The target is an endonuclease/exonuclease/phosphatase domain-containing protein from Glomeromycetes, or possibly one domain of it.

Target sequence: MNGTNSLRVATFNIRYDSMGGGSPALNVNETINTNIFKGEAPWYVRRRKLAEAILFHKIDIIGLQEVLVNQVQDLKVLLGEDWEWIGVGRDDGKDKGEFVPIFYRNKRVKLLESKNIWLSKTPDLPGSIGWDAILPRIVTQARFQDLLTNLKFWWFNTHFDNEGRIAREESARLIIKNSHHLLKSDSEILILTGDLNCEEKEEPYQLLTGKKYIEKSLKTDELFCDSRYEITRPHATSFGYSNTFTGFSPNVKPNRIDFILINDNVLLKNKSVKVLNHGVMPNRYDDELFISDHRPVIADLLFL

Starting minibinder: MTEEEKEKKLKAEFLKIHRKYMIAHPGANEVLTPFYYQFMDTPKSNLKLKRQIFKDHLAYVKKLD

This is the structural model for those sequences.
């Protein structure tokens, strides 16, 4: 789909199936009138347009959140044979509960290895709940090779707890610790995606970014940059929307809680990765259907 | 108490019980997680329904003891 040397990466909280995984079986030839739904439409109503958005935007690899096992299966069919995925359910490390899966174009990137950890004091224990979190939270950790450049990169995809403030802060610390363990040189690339359930002013983001965007002193070592603020073209700004969470109503106050972060050494120190574009795309069009209560976030990365 | 204050207190009580049983009974998470979503997805203005969901949740978790 993407014919350039850049890799189009994304993050998208797709909103879990509100029927508890009981959406009707996918019929690829079915036409559904979406104009009759106000607020949250069921997954079976949203799923085709959501998949079409991923395909139309020519995304190469995407971290998703709030994905039940039936939604993984639906997306595998709707995205087609050129796509593969990895991840496990957060409740049992198999297929129960929400996944934070990574879907990717198998002719553009090759999976080398993967692991799942729980955001808790016992990261290797499936289903474990951390600190003041309400739910189990999981990180899908993977290593890929970009088949166009032969360069390898790590990807962490996650979804921080929505209620536990301490859990979100400790989750950020655990991710930093794991990144330091896995990244053995300044040239290794790590992409961190997800719904962090926090705004930029909050501690989890500040821990991850080393306060790069709110203080005059710059921290450049072994933390993350926010791709929204790292576009290399002079005078370029993020395209599209400012906020990533919308709810299912125009009356919901939007905020920015979905991020694509990149380890700072490859952007700032050795400059082996460039951010060419960043954008926040619509989740709602003329039929007024919200395909999710979040918007997809997309970035174009050039590996040098 | 205002309706907002009543909802906030009810939510705090619900989340405390929910978290307790999620931790203690990992095998029950398939049933416990839908209660969480039902409660959180119910509008704050519908306190009556939120109380009923909490009551049903309590009845279920008592069986786990």
């Amino acid at each position: 789909m993407n014919g350039t040397n850049s890799l189009r990466v994304a993050t998208f909280n797709i909103r879990y199936d509100s029927m508890g995984g009981g959406s009707p079986a996918l019929n690829v030839n079915e036409t559904i009138n979406t104009n009759i739904f106000k607020g949250e439409a069921p997954w079976y109503v949203r799923r085709r347009k959501l998949a079409e958005a991923i395909l139309f935007h020519k995304i190469d690899i995407i971290g998703l959140q709030e994905v039940l096992v039936n939604q993984v299966q639906d997306l595998k069919v709707l995205l087609g044979e050129d796509w593969e995925w990895i991840g496990v359910g957060r409740d049992d490390g198999k297929d129960k509960g929400e996944f934070v899966p990574i879907f990717y174009r198998n002719k553009r990137v090759k999976l080398l290895e993967s692991k799942n950890i729980w955001l808790s004091k016992t990261p290797d224990l499936p289903g474990s709940i951390g600190w003041d979190a309400i739910l189990p939270r999981i990180v899908t950790q993977a290593r890929f090779q970009d088949l166009l450049t032969n360069l390898k990169f790590w990807w962490f995809n996650t979804h921080f707890d929505n209620e536990g403030r301490i859990a979100r802060e400790e989750s950020a610390r655990l991710i930093i610790k794991n990144s330091h363990h896995l990244l053995k040189s300044d040239s290794e690339i790590l992409i961190l995606t997800g719904d962090l359930n926090c705004e930029e002013k909050e501690e989890p983001y500040q821990l991850l970014t080393g306060k790069k965007y709110i203080e005059k002193s710059l921290k450049t070592d072994e933390l993350f940059c926010d791709s929204r603020y790292e576009i290399t073209r002079p005078h370029a700004t993020s395209f599209g929307y400012s906020n990533t969470f919308t709810g299912f109503s125009p009356n919901v106050k939007p905020n920015r809680i979905d991020f694509i972060l990149i380890n700072d050494n490859v952007l700032l120190k050795n400059k082996s990765v460039k951010v060419l574009n960043h954008g926040v795309m619509p989740n709602r069009y003329d039929d007024e259907l919200f395909i999710s209560d979040h918007r997809p976030v997309i970035a174009d990365l050039l590996f040098l | 108490m205002t309706e907002e204050e009543k909802e906030k207190k009810l939510k705090a009580e619900f989340l405390k019980i929910h978290r307790k049983y999620m931790i203690a009974h990992p095998g029950a998470n398939e049933v416990l997680t839908p209660f969480y979503y039902q409660f959180m997805d119910t509008p704050k203005s519908n306190l009556k329904l939120k109380r009923q969901i909490f009551k049903d949740h309590l009845a279920y978790v008592k069986k786990l003891d």

Nothing here comes from a binding experiment: every structure and outcome is a computed prediction.

The first design is K11M/E30R. Both edits replace a binder residue that forms a salt bridge, K11 in helix 1 with the target's E163, and E30 in helix 2 with the target's K96. Predicted binding is weaker, and the model cannot place the binder with confidence. Methionine has no charge to offer E163, and arginine would bring a positive charge up to K96, so either could be responsible. The starting sequence remains the working design.

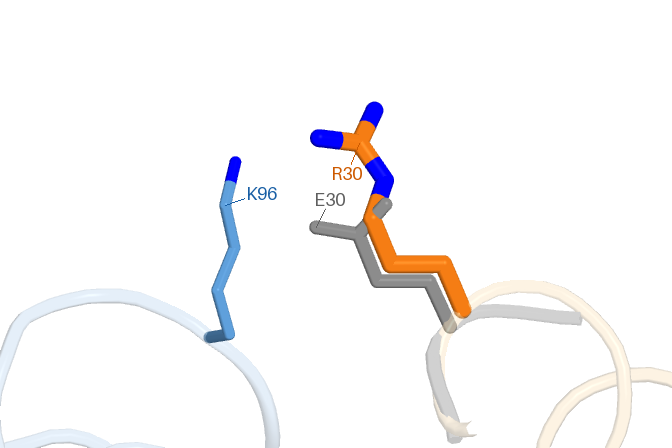
E30R near the target's K96, with the variant laid onto the earlier design's pose, the old side chain in gray, the new one in orange and the target's residues in blue. Dashes in these pictures mark polar contacts in a single prediction; only those that persist from model to model count as bonds in the text.

R19E/E30D shortens the acid that pairs with K96 and reverses the charge of the binder's R19, a helix 1 residue that hydrogen bonds to the backbone of the target's W131 and A133. The result is weaker predicted binding, with no reliable pose to inspect. Arginine can donate hydrogen bonds to backbone carbonyls and glutamate cannot, while aspartate may fall short of K96.

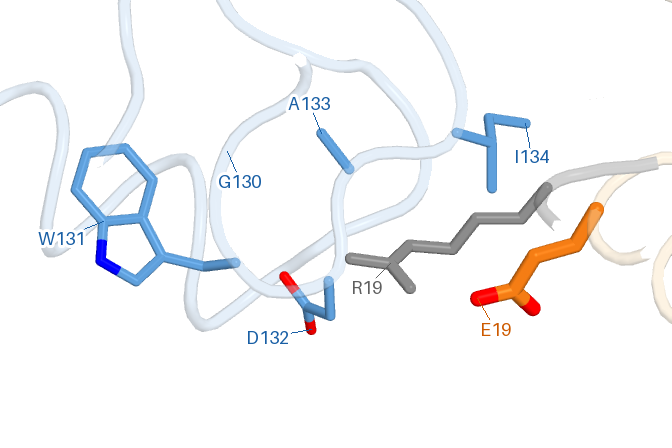
R19E beside the target's G130 to I134.

In L15F/D41E, both side chains grow. The binder's L15 rests against the target's I134 and E163. Its D41, in helix 2, forms a salt bridge with the target's R15 and a hydrogen bond with Y16, close to the like charge of the target's E40.

Predicted binding is about the same. Phenylalanine takes over the leucine's contacts, and glutamate keeps the aspartate's while also leaning on Y16. These positions seem to have room for a larger residue of similar chemistry, but the working design stays as it is.

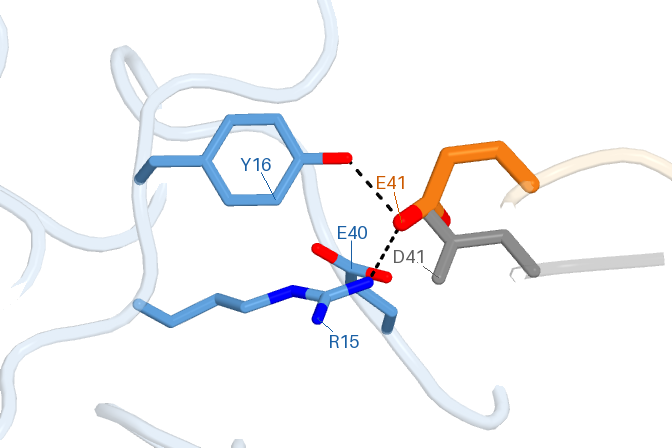
D41E with the target's R15, Y16 and E40.

R19I/Y37Q replaces the backbone-binding arginine along with the binder's Y37, which lies against the target's Y16 and hydrogen bonds to R90 and E98. This design is predicted to bind more weakly, and its position on the target is uncertain. An isoleucine side chain cannot hydrogen bond. Glutamine can, but it lacks the ring that probably supports the contact with Y16.

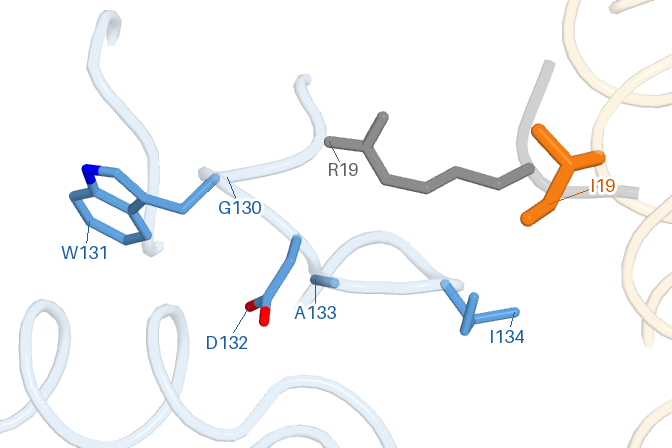
R19I next to the target's G130 to I134.

R19K/T33I keeps a positive charge facing the W131 and A133 backbone, and changes the binder's T33, a helix 2 residue that only grazes the target's D91 and L135. Binding comes out weaker in the prediction, and no dependable pose emerges. Lysine may be a poor substitute for arginine's broad, flat group of hydrogen bond donors, or isoleucine may sit badly beside the charged D91.

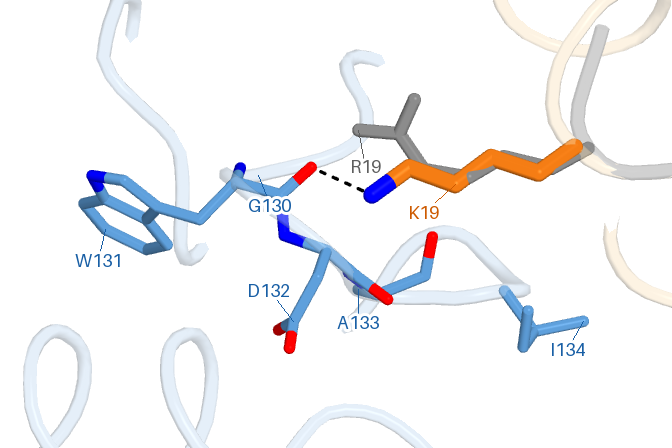
R19K alongside the target's G130 to I134.

L15V/R19T puts short, branched residues one turn apart in helix 1, where leucine touches the target's I134 and arginine reaches the backbone on either side of D132. Predicted binding weakens. With no trustworthy pose the reason is an inference, but both side chains may be too short to reach the target, and both are less favorable in a helix than those they replace.

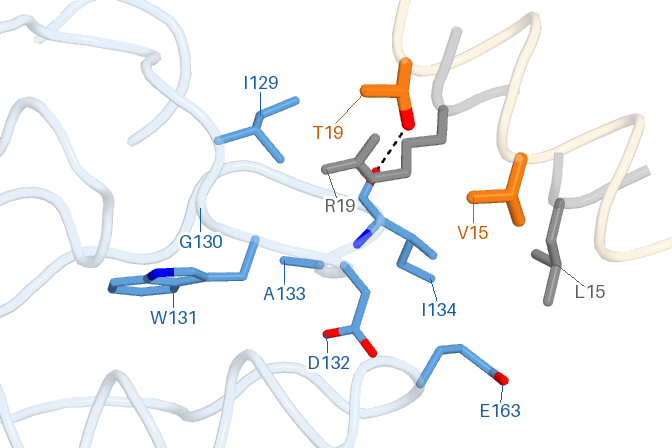
R19T and L15V with the target's I129 to I134 and E163.

E30Y/T33I changes two helix 2 residues, the partner of the target's K96 and the threonine that brushes D91 and L135. The prediction is for weaker binding, without a settled placement. Tyrosine cannot form the salt bridge, and the added bulk at either position could crowd the target.

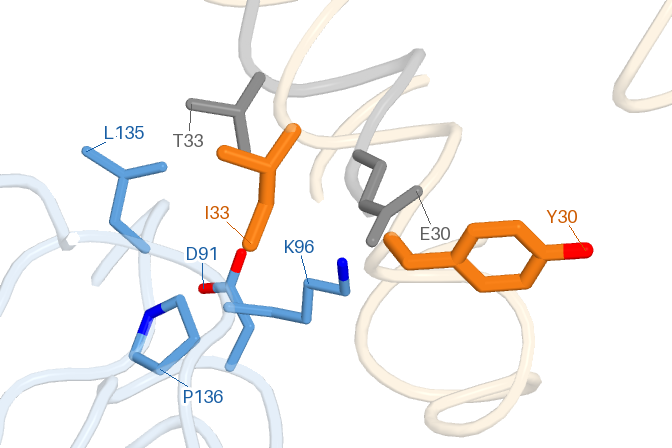
T33I and E30Y among the target's D91, K96, L135 and P136.

R19L/Y36R removes the arginine that binds the target's backbone and installs one at binder position 36. There, tyrosine lies over the target's I134 and L135 and hydrogen bonds to N162. Modelled binding is weaker, and the pose is again in doubt. Leucine cannot supply R19's hydrogen bonds, and a charged arginine is probably a poor cover for the nonpolar I134 and L135.

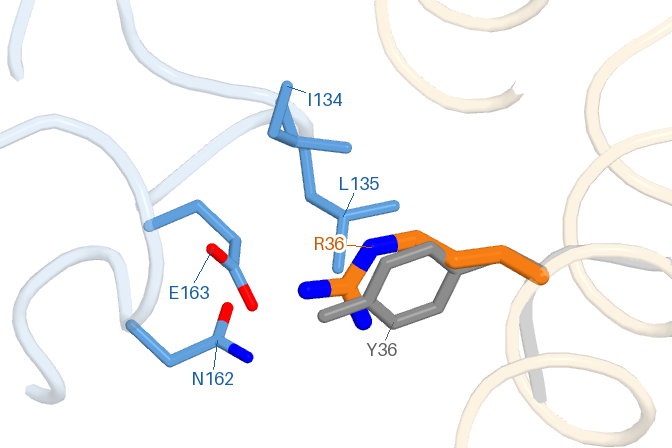
Y36R laid onto the earlier design's pose, with the target's I134, L135, N162 and E163.

K11H/H57F swaps the lysine that pairs with the target's E163 and edits H57, a helix 3 residue with no consistent target contact. Predicted binding is essentially unchanged, although the pose is too uncertain to show what the new residues touch. The result tentatively suggests that the salt bridge at position 11 is dispensable. Neither edit is kept.

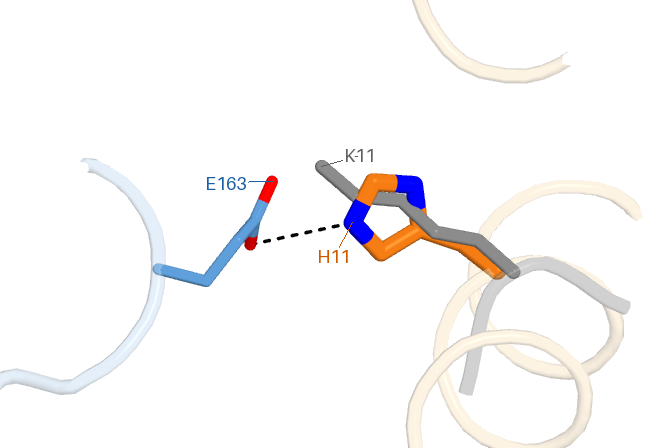
K11H near the target's E163.

L15V/Y37W shrinks the leucine beside the target's I134 and enlarges the tyrosine that meets Y16, R90 and E98. Weaker binding is predicted, with no clear docking position. Tryptophan is still aromatic, but it lacks the hydroxyl that tyrosine uses for hydrogen bonding. Valine could equally be the cause, since it also appears in L15V/R19T.

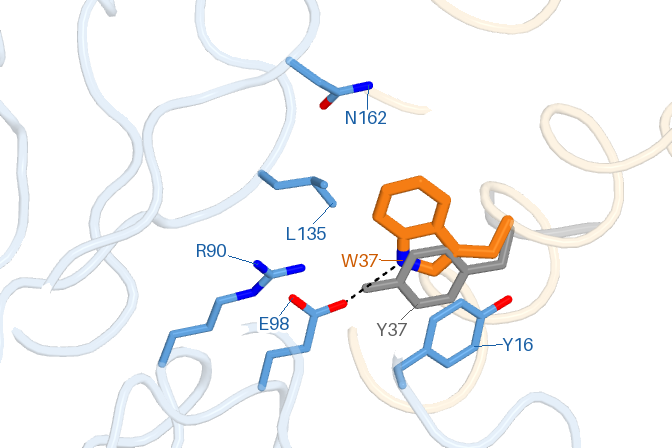
Y37W with the target's Y16, R90, E98, L135 and N162.

R19K/E30R combines two edits seen earlier with other partners, altering the contacts with the W131 and A133 backbone and with the target's K96. Once more, predicted binding is weaker and the pose unreliable. Every design so far that changes binder position 19 or 30 has lost ground. That suggests both matter, though neither has been edited alone.

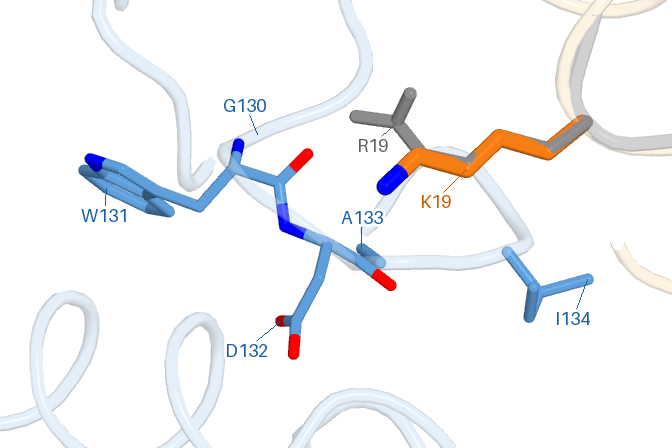
R19K laid onto the earlier design's pose, beside the target's G130 to I134.

K20E/N29H reverses the charge of the binder's K20, which has no lasting contact with the target, and replaces N29, which sits against the target's D91. Predicted binding is stronger, and this becomes the working design.

H29 stays against D91, adds a hydrogen bond to it and reaches the target's P136. The binder's M22 also picks up a contact with I129. Histidine plausibly suits this spot because its ring offers both a polar nitrogen for the acid and a flat face for the proline. E20 still makes no regular contact, but it could act through overall charge or helix stability, so the credit cannot be divided.

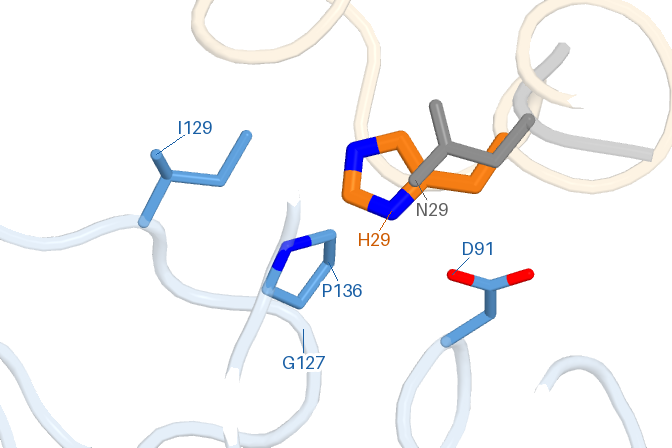
N29H with the target's D91, G127, I129 and P136.

K11L/Y36F is built on this new working design, in which K11 only brushes the target's E163, while Y36 still covers I134 and L135 and hydrogen bonds to N162. Predicted binding is far weaker, and the model finds no convincing pose. Phenylalanine keeps the ring and loses only the hydroxyl, which points to the N162 hydrogen bond as a possible cause. Leucine near the charged E163 may contribute too. Both edits are dropped.

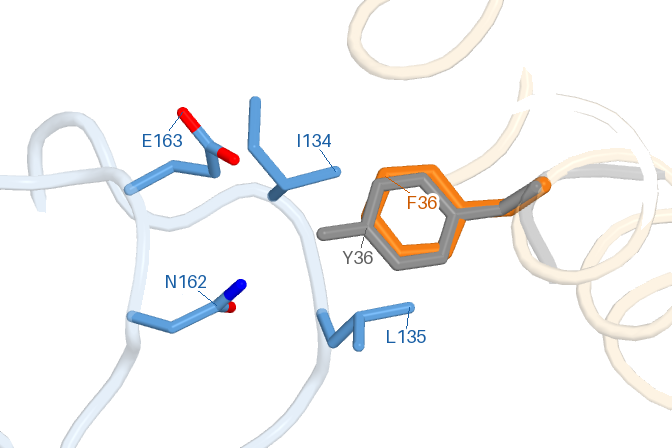
Y36F laid onto the earlier design's pose, among the target's I134, L135, N162 and E163.

M22F/P26R changes the helix 1 methionine that nestles against the target's I129 and P136, and a helix 2 proline that makes no stable contact. This pair makes predicted binding weaker.

F22 keeps the methionine's contacts and adds L135, while R26 touches the target's G127 and hydrogen bonds to its backbone. Elsewhere, however, H29 no longer packs against D91, and Y37 loses its hydrogen bond to R90. The larger side chains or the loss of the proline may shift helix 2, so that the new contacts come at the expense of established ones. The working design is unchanged.

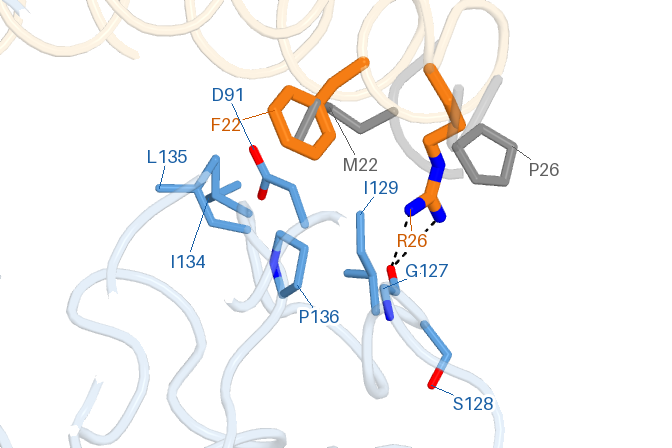
M22F and P26R with the target's D91, G127 to I129 and I134 to P136.

K11H/M40R edits two binder residues that each make only glancing contact with the target's E163, one from helix 1 and one from helix 2. Predicted binding is far stronger, and both edits join the working design.

H11 now hydrogen bonds to E163. The binder's R19 gains a contact with D132, and M22 and T33 both settle against L135, although D41 loses its hydrogen bond to Y16. The contacts do not explain a benefit from R40, which sits near the like charge of the target's R15. Nor can H11 take the credit alone, since K11H/H57F made little difference to the starting design. The pair may help the binder seat more closely around L135.

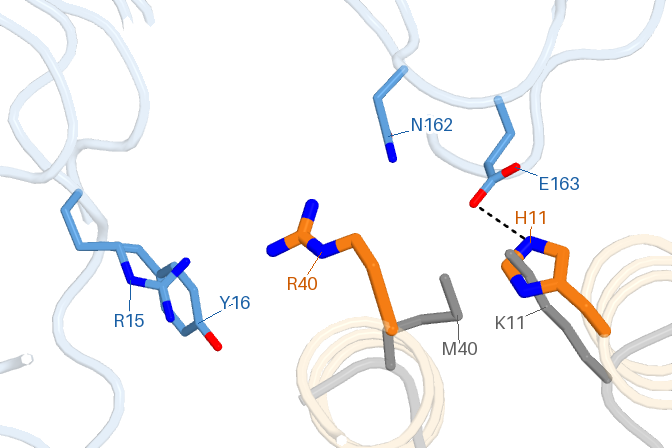
M40R and K11H with the target's R15, Y16, N162 and E163.

The best design overall is K11H/K20E/N29H/M40R, with a confidently modelled interface and far stronger predicted binding than the start.

Final minibinder: MTEEEKEKKLHAEFLKIHREYMIAHPGAHEVLTPFYYQFRDTPKSNLKLKRQIFKDHLAYVKKLD

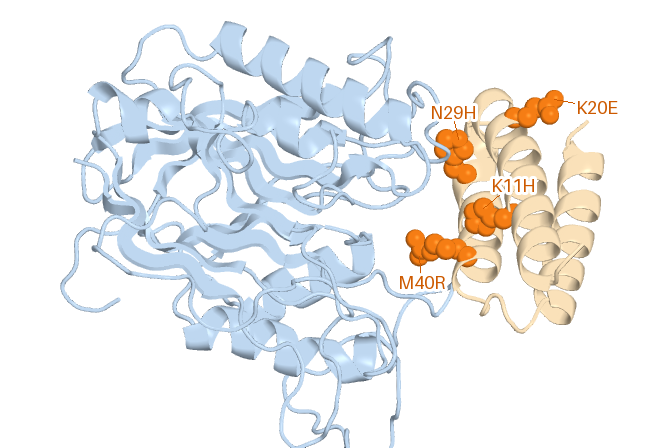
The whole final complex, with the target in pale blue, the binder in pale orange and the side chains that differ from the start as orange spheres.

The predictions favor a binder that covers the nonpolar loop residues I129, I134, L135 and P136 and meets the polar groups around them. In helix 1, L15, M22 and I23 supply the nonpolar surface, and R19 hydrogen bonds to the target's backbone. In helix 2, T33 rests on L135, and the tyrosines at 36 and 37 each provide a ring for packing and a hydroxyl for hydrogen bonding.

Around that core, the predictions favor acids at binder positions 30 and 41, facing the target's K96 and R15, and histidines at 11 and 29, facing E163 and D91. E20 and R40 come with the improved designs, but their own roles are unclear.

They weigh against replacing R19, E30 or either tyrosine, even with a close relative, and against valine at 15, isoleucine at 33, methionine or leucine at 11, or added bulk at 22 and 26 together. Because every edit came in a pair, these cautions are firmest at positions 19 and 30, where the same outcome recurs with different partners.